Antibody mutations against a helix-turn-helix protein

A lysine on one helix of the target, surrounded by alanines and a leucine, offered a binder two kinds of chemistry: a charged tip for pairing and a hydrocarbon stem for packing. The target was a helix-turn-helix protein from Anatilimnocola aggregata, and the binder was an antibody Fv. All structures and binding effects were predicted by computer, not measured.

Target sequence: MSLEDQLRTAIKDSGQPGLAIAKATGVSQPAISRFLSGEDIRFSAASKLAEYFGLELRPVDQKAKKPAPKR

Starting antibody: VH: QVQLVQSGAEVKKPGASVKVSCRASGYSLRKHPVHWVRQAPGQGLEWMGWSVAISSRTNYTQKFQGRVTLTTDTSINTAYMELSRLRPDDTAVYYCARELVTQNDAVYFDPWGQGTLVTVSS VL: QSVLTQPPSASGSPGQSVTISCTGTSNDVRLLDGASWYQHHPGKAPKLMIYEVTKRASGVPDRFSGSKSGNTASLTVSGLQAEDEADYYCNSHLSDDKSVFGGGTKLTVL

This is the structural model for those sequences.
């Protein structure tokens, strides 16, 4: 699963209103909406969204390790 | 039980500053913005601004720009409103309130703090 | 002048109905799509009554109802009781993420 798909899934699974996510993260509602529809998003905005949802980048060669619990 | 508890009443002289605290219990300030609203004697409710704990973002009415500072301390689940260069017409009851948002992006406030009377007089 | 206009007062007799209006000063009919209403008794914190135009907050009796037509939101209090005597404020969220209250309506139960 791509990084984009993982982030889109986290946003969708949260069930949170778009306005609430935008206000918490500083990422505009239109940017979030376009990202969920499949468009690109700036890496800085993706980083803010990932931090809000407790996601981090991990090396792909870590398949034998369990991921750290989300915070 | 979700609750907001504010600091006690303050009496200040013109030119001073006041810092009102608002401690949340039953939920985390990381999840919901805090709004500040005041009511001067004989007046209606006046929205002042909001703060977001996890990103330190704030918004204010232009009326308070340069005089109001809204902050949060998530380690003690407490929000603060500081108003500087106080004038007699800043005498009011100051409320904090938790923001909630519906799935249709309707914004509303529940609960409110009990209010903090700030009196500014010479 | 407030962005949201309310009548300064309203009154009714016990058991009757009263409707309080909240009208936006712009023609943006979406301004009131998320309107909320607060009851304020002197010396107490404001209390959420209605959110998202029509939804009652937990513990609010069903004699309180909300509606919207065009650029006007309305709070209706039926079966008036003495404890309904209070100030009532409408509120709206603005497009720049600010918020605004109406000027308030003092409801008197005669």
């Amino acid at each position: 699963m791509s990084l984009e798909d993982q982030l889109r899934t986290a946003i969708k699974d949260s069930g949170q209103p778009g306005l609430a996510i935008a206000k918490a993260t500083g990422v505009s509602q239109p940017a979030i909406s376009r990202f969920l529809s499949g468009e690109d998003i700036r890496f800085s905005a993706a980083s803010k969204l990932a931090e809000y949802f407790g996601l981090e980048l991990r090396p792909v060669d870590q398949k034998a390790k369990k991921p750290a619990p989300k915070r | 039980q979700v609750q907001l508890v504010q600091s006690g009443a303050e009496v200040k002289k013109p030119g001073a500053s006041v810092k009102v605290s608002c401690r949340a219990s039953g939920y985390s300030l990381r999840k919901h913005p805090v709004h500040w609203v005041r009511q001067a004697p004989g007046q209606g409710l006046e929205w002042m601004g909001w703060s977001v704990a996890i990103s330190s973002r704030t918004n204010y009415t232009q009326k308070f720009q340069g005089r109001v500072t809204l902050t949060t301390d998530t380690s003690i689940n407490t929000a603060y409103m500081e108003l500087s260069r106080l004038r007699p017409d800043d005498t009011a009851v100051y409320y904090c309130a938790r923001e909630l948002v519906t799935q249709n992006d309707a914004v509303y406030f529940d609960p409110w703090g009990q209010g903090t009377l700030v009196t500014v007089s010479s | 002048q407030s962005v949201l206009t309310q009548p300064p007062s309203a009154s009714g007799s016990p058991g009757q109905s009263v409707t309080i209006s909240c009208t936006g000063t712009s023609n943006d009919v979406r301004l009131l799509d998320g309107a909320s209403w607060y009851q304020h008794h002197p010396g107490k914190a404001p209390k959420l009554m209605i959110y998202e135009v029509t939804k009652r907050a937990s513990g609010v009796p069903d004699r309180f109802s909300g509606s919207k037509s065009g650029n006007t939101a309305s709070l209706t209090v039926s079966g008036l009781q003495a404890e309904d005597e209070a100030d009532y404020y409408c509120n709206s969220h603005l497009s720049d993420d600010k918020s605004v209250f109406g000027g308030g309506t003092k409801l008197t139960v005669l």

Numbering ran sequentially along each chain. The lysine, target K23, initially lay against heavy-chain P33, W50, V52 and E99 and light-chain D97, with E99 also forming a salt bridge to it. Other heavy-chain loop residues reached target L19, A24 and Y52. Each mutant was compared with the parent sequence, meaning the best design up to that point.

1. The predicted binding call for heavy-chain P33W and R57L with light-chain D97A was a loss. All three original residues had touched target K23, and R57 had hydrogen-bonded to its backbone, which a leucine side chain cannot do. The mutant had no reliable placement on the target, and no single mutation could be blamed.

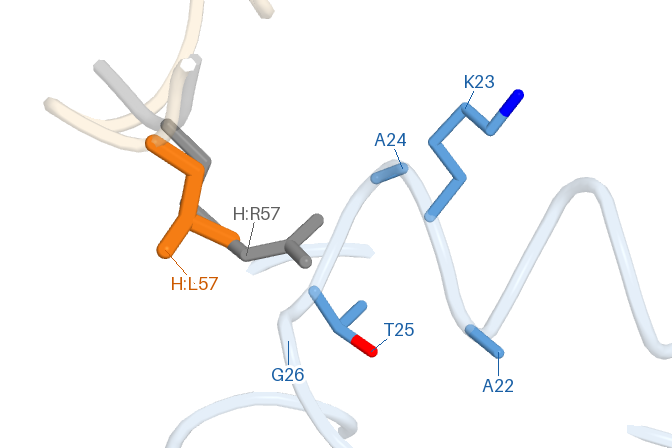
Heavy-chain R57L laid onto the parent pose near target K23 and G26, with the old side chain gray, the new one orange and target residues blue. Here and below, any dashes link polar atoms that lie close in one sampled model; only those that persist from model to model count as bonds in the text.

2. The heavy-chain L29I mutant seemed, in the prediction, to bind about as strongly as the parent sequence. Neither isomer made steady contact with the target, so the swap probably left the binding surface undisturbed. It was not kept.

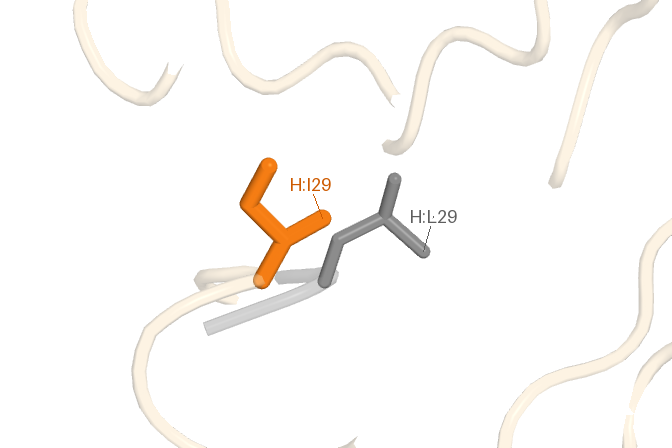
Heavy-chain L29I, with no target residue close enough to be drawn.

3. In the model, light-chain H93D rendered the binder stickier and was carried forward. Both histidine and aspartate only grazed target L19 and K23, so direct contacts did not explain the gain. A negative charge near the lysine may have helped, since electrostatic attraction does not require touching.

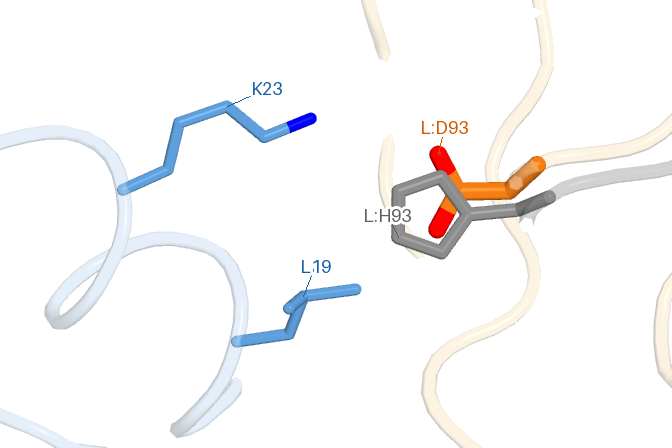
Light-chain H93D beside target L19 and K23.

4. The computed call for heavy-chain S55A and V101P with light-chain D93Q was a large loss, and the docking became uncertain. Alanine lacked the hydroxyl with which S55 could bond to the backbone of target A24. Proline replaced a valine nestled against target P17, L19 and A20, and glutamine removed the newly acquired charge. Any of these could have contributed.

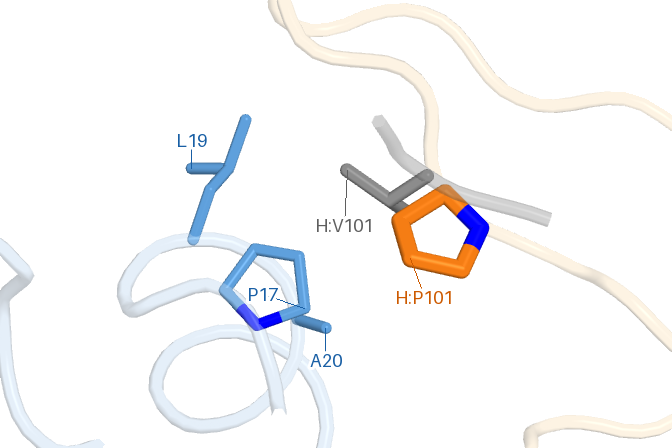
Heavy-chain V101P beside target P17, L19 and A20.

5. The light-chain T54S, D93H and S95V mutant was predicted to bind less strongly than the parent sequence. It had no dependable binding geometry. T54 and S95 had made no steady target contact, so suspicion fell on D93H, which undid the earlier gain, although it was not isolated here.

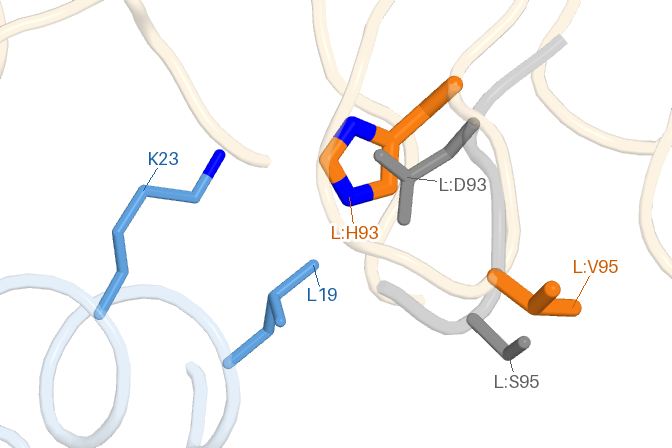
Light-chain D93H and S95V near target L19 and K23.

6. Heavy-chain I54D and S55R with light-chain R30N made the binder less sticky in the prediction, leaving its position unresolved. In the parent, I54 had rested on target Y52, S55 had bonded to the backbone of target A24, and R30 had lain against target L19. Charged or short polar groups plausibly suited those nonpolar surfaces poorly.

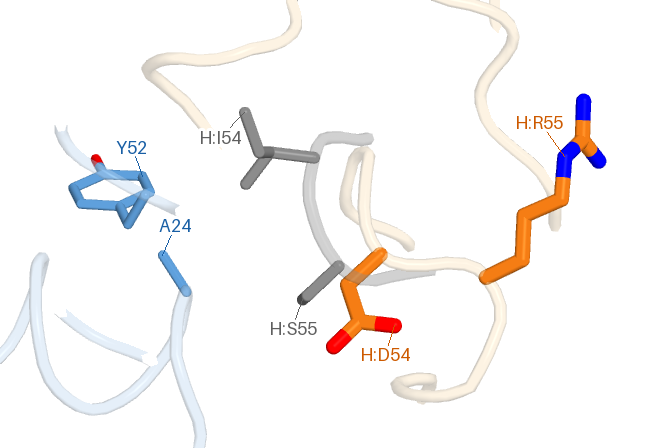
Heavy-chain I54D and S55R overlaid on the parent pose near target A24 and Y52.

7. For heavy-chain V107T, the predicted call was a large loss, with no trustworthy complex. Valine had only brushed target L19, too little contact to explain the effect. Threonine has nearly the same shape but trades a methyl for a hydroxyl, so the position may have needed a nonpolar group to support its loop.

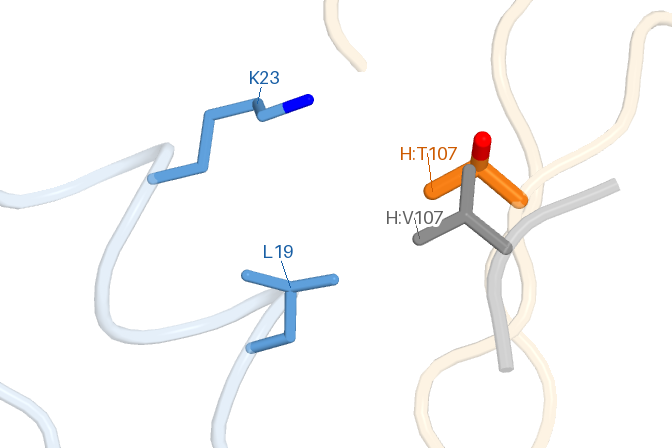
Heavy-chain V107T near target L19 and K23.

8. The light-chain R30M mutant was computed to bind less strongly than the parent sequence, and the model could not settle its placement. Arginine had packed against target L19. Methionine is also long and flexible, which suggested that arginine's charged, hydrogen-bonding tip mattered as well as its stem.

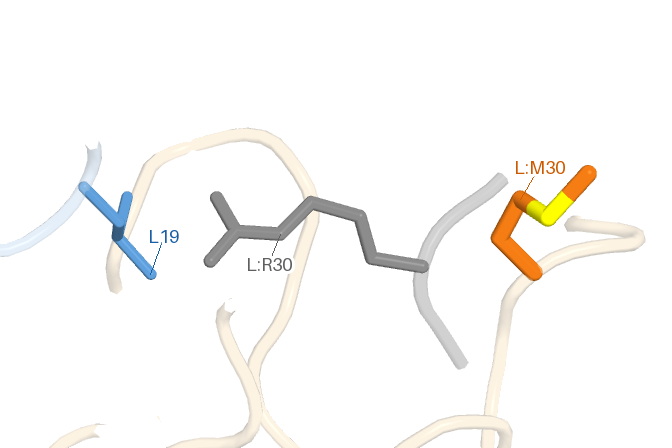
Light-chain R30M superimposed on the parent pose beside target L19.

9. Light-chain R30Y left the binder much less sticky in the model, again without a clear docking arrangement. An aromatic ring might have seemed a good partner for target L19. Like methionine, however, tyrosine lacked the positive charge, and its rigid bulk may have been harder to accommodate.

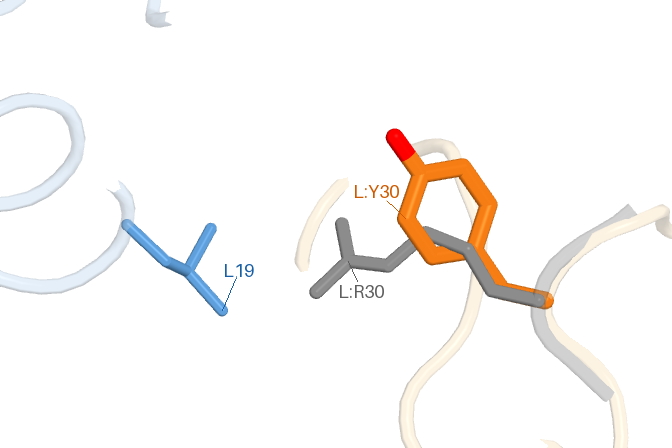
Light-chain R30Y overlaid on the parent pose beside target L19.

10. The computed call for heavy-chain D105S and V107G with light-chain D93Y was a large loss, and no reliable pose emerged. D105 had touched target L19 and hydrogen-bonded to target Q29, which the shorter serine might not reach. Glycine stripped away the valine already found to be sensitive, while tyrosine removed the charge near target K23.

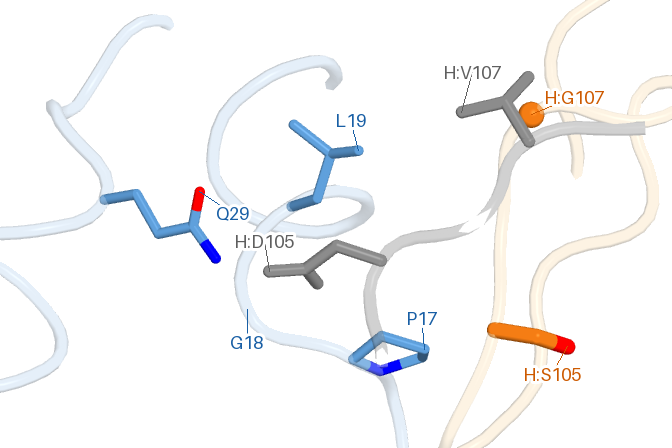
Heavy-chain D105S and V107G laid onto the parent pose near target L19 and Q29.

11. It seemed from the prediction that heavy-chain P33D bound far less strongly than the parent sequence. Proline had packed against target K23, whereas the mutant could not be placed with confidence. An acid beside a lysine sounds attractive, but this position probably needed a nonpolar surface, and the neighboring heavy-chain E99 already supplied a countercharge.

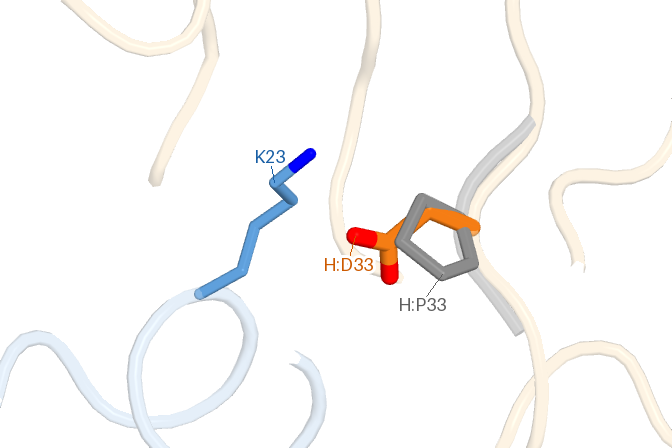
Heavy-chain P33D superimposed on the parent pose beside target K23.

12. In the model, heavy-chain W50Q and T102V with light-chain R30I rendered the binder much less sticky and its orientation uncertain. Glutamine removed the broad ring that had lain against target K23, and isoleucine again replaced the arginine at target L19. T102 had only skimmed target P17. The separate effects remained unknown.

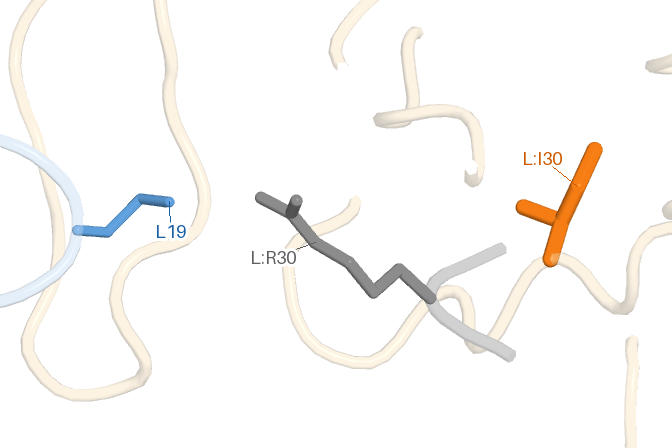
Light-chain R30I laid onto the parent pose beside target L19.

13. The predicted call for heavy-chain P33Y, R57M and E99I was a large loss, with no credible placement. Together they removed the salt bridge to target K23 and the arginine that bonded to its backbone, while setting a bulky ring beside it. The lysine was probably left without adequate polar partners.

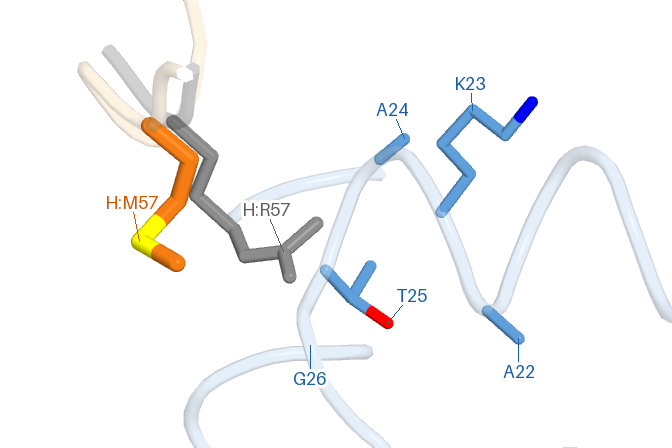
Heavy-chain R57M overlaid on the parent pose near target K23, A24 and G26.

14. The heavy-chain P33Y, V101P and D105E mutant was expected to bind less strongly than the parent sequence. It docked differently. Y33 left target K23 for target R34 and E39, hydrogen-bonding to the latter, and P101 lost the valine's hold on target P17, L19 and A20. E105 exchanged target L19 and Q29 for a backbone hydrogen bond with target S28, packing on A31 and a salt bridge to R42. These new contacts apparently did not compensate for the old ones.

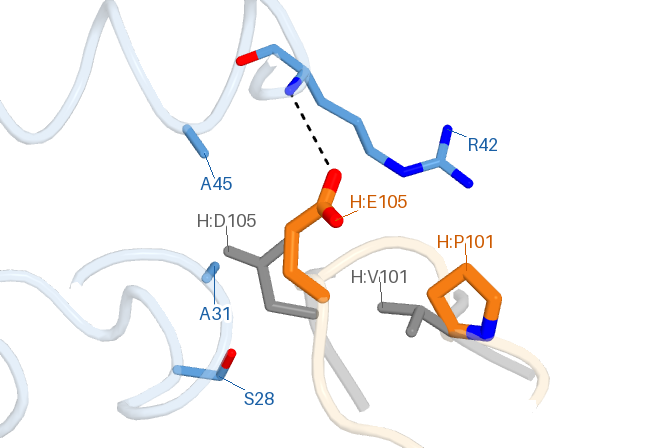
Heavy-chain D105E and V101P near target S28, A31 and R42, with the old binder laid onto the new pose.

15. Heavy-chain P33R made the modelled binder far less sticky, and no firm pose was found. A long, positive side chain replaced the compact proline against target K23, inviting both crowding and repulsion. Since aspartate had also fared badly, charge of either sign seemed unwelcome here.

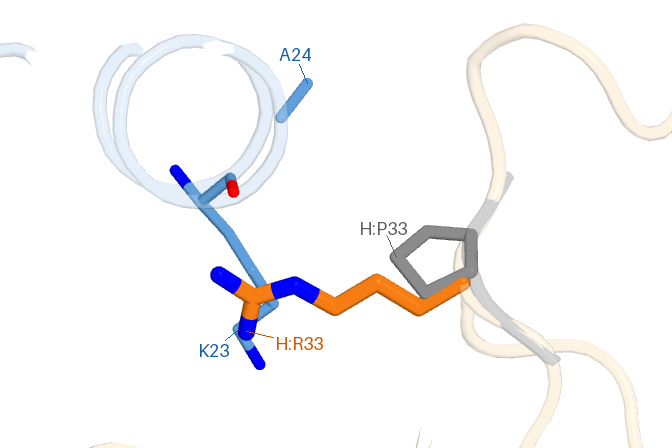
Heavy-chain P33R superimposed on the parent pose near target K23 and A24.

16. For heavy-chain S56G and Y108F with light-chain D93H, the computed call was a loss, and the complex was poorly defined. Neither heavy-chain residue had steadily touched the target. Losing the aspartate near target K23 was again a plausible cause, although indirect effects on the loops could not be excluded.

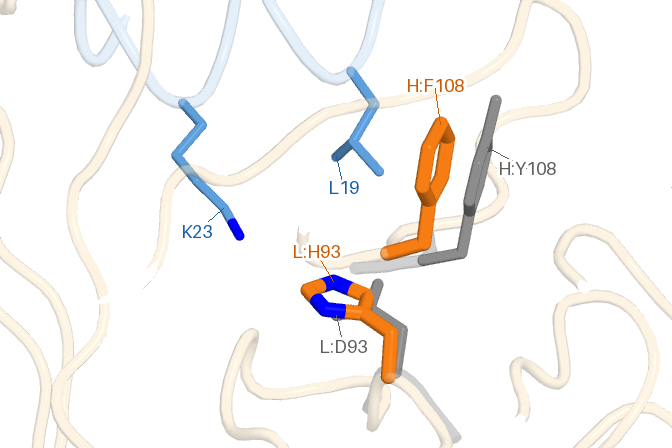
Light-chain D93H and heavy-chain Y108F, shown with target L19 and K23.

17. It seemed from the model that heavy-chain P33L bound far more strongly than the parent sequence, which it replaced. Leucine kept the packing on target K23 and also reached target A24, while light-chain D93 gained a salt bridge to the lysine. Heavy-chain W50 and E99 stopped packing against K23, and S55 lost its hydrogen bond to A24. Leucine probably fitted because it extended the nonpolar surface without a charge or an aromatic ring's bulk.

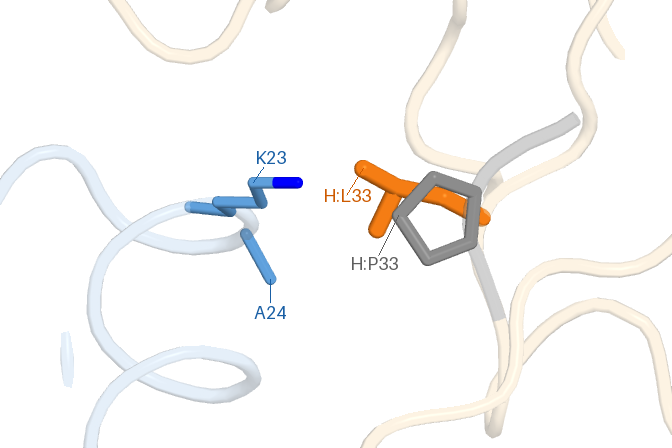
Heavy-chain P33L beside target K23 and A24.

18. In the prediction, heavy-chain H32K and F109L with light-chain D97E rendered the binder stickier, and all were kept. E97 packed on target K23 as aspartate had, and neither heavy-chain position touched the target steadily before or after. Heavy-chain K31 now packed on target Y52 and hydrogen-bonded to its backbone. Heavy-chain I54 gained contact with target A24 as L33 lost it, and R57 left target T25. The loops may have shifted, but no single mutation could be credited.

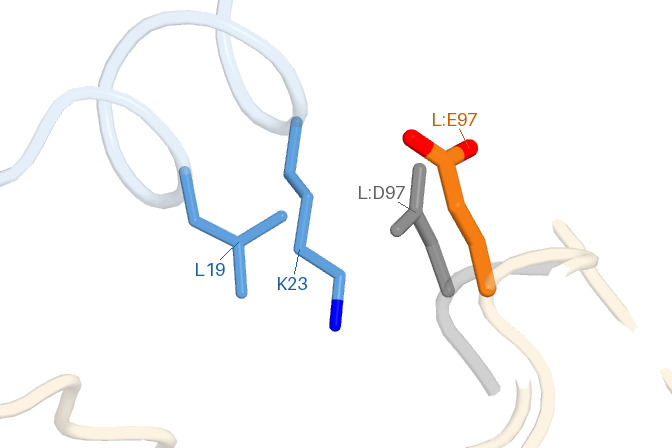
Light-chain D97E beside target L19 and K23.

This last mutant was the best overall, with a confidently modelled interface and far stronger predicted binding than the starting antibody. It carried heavy-chain H32K, P33L and F109L and light-chain H93D and D97E.

Final antibody: VH: QVQLVQSGAEVKKPGASVKVSCRASGYSLRKKLVHWVRQAPGQGLEWMGWSVAISSRTNYTQKFQGRVTLTTDTSINTAYMELSRLRPDDTAVYYCARELVTQNDAVYLDPWGQGTLVTVSS VL: QSVLTQPPSASGSPGQSVTISCTGTSNDVRLLDGASWYQHHPGKAPKLMIYEVTKRASGVPDRFSGSKSGNTASLTVSGLQAEDEADYYCNSDLSDEKSVFGGGTKLTVL

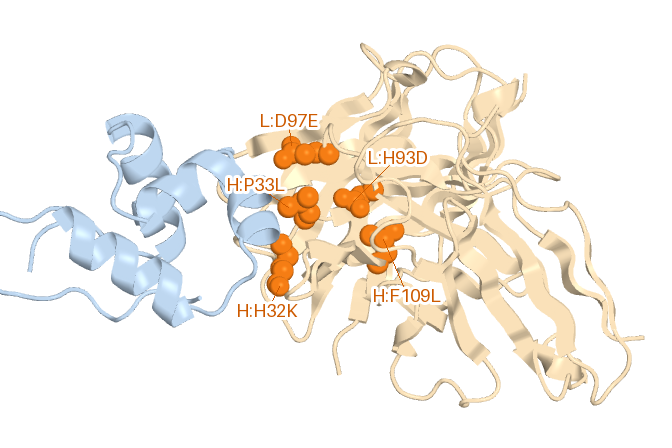
The whole final complex, with the target pale blue, the binder pale orange and side chains that differ from the start as orange spheres.

The predictions favored a binder that met every part of target K23. In the final model, heavy-chain L33 and W50 and light-chain E97 packed against it, heavy-chain E99 paired with its charge, and heavy-chain R57 bonded to its backbone. A medium-sized aliphatic residue was best at heavy-chain position 33. Aspartate was preferred at light-chain position 93, although its salt bridge was not among the final model's steady contacts.

On either side, the favored design covered nonpolar target surfaces with aliphatic heavy-chain residues: V101 on P17, L19 and A20, V52 on A24, and I54 on A24 and Y52. Polar heavy-chain residues secured the rim, with K31, S55 and Q103 bonding to the target backbone at Y52, A24 and G15, respectively, and D105 bonding to target Q29.

The predictions argued most clearly against charge at heavy-chain position 33, a polar substitute for heavy-chain V107, and uncharged replacements for light-chain R30. Aromatic rings at heavy-chain position 33 and changes to the backbone-bonding residues also fared poorly, but were tested only alongside other mutations.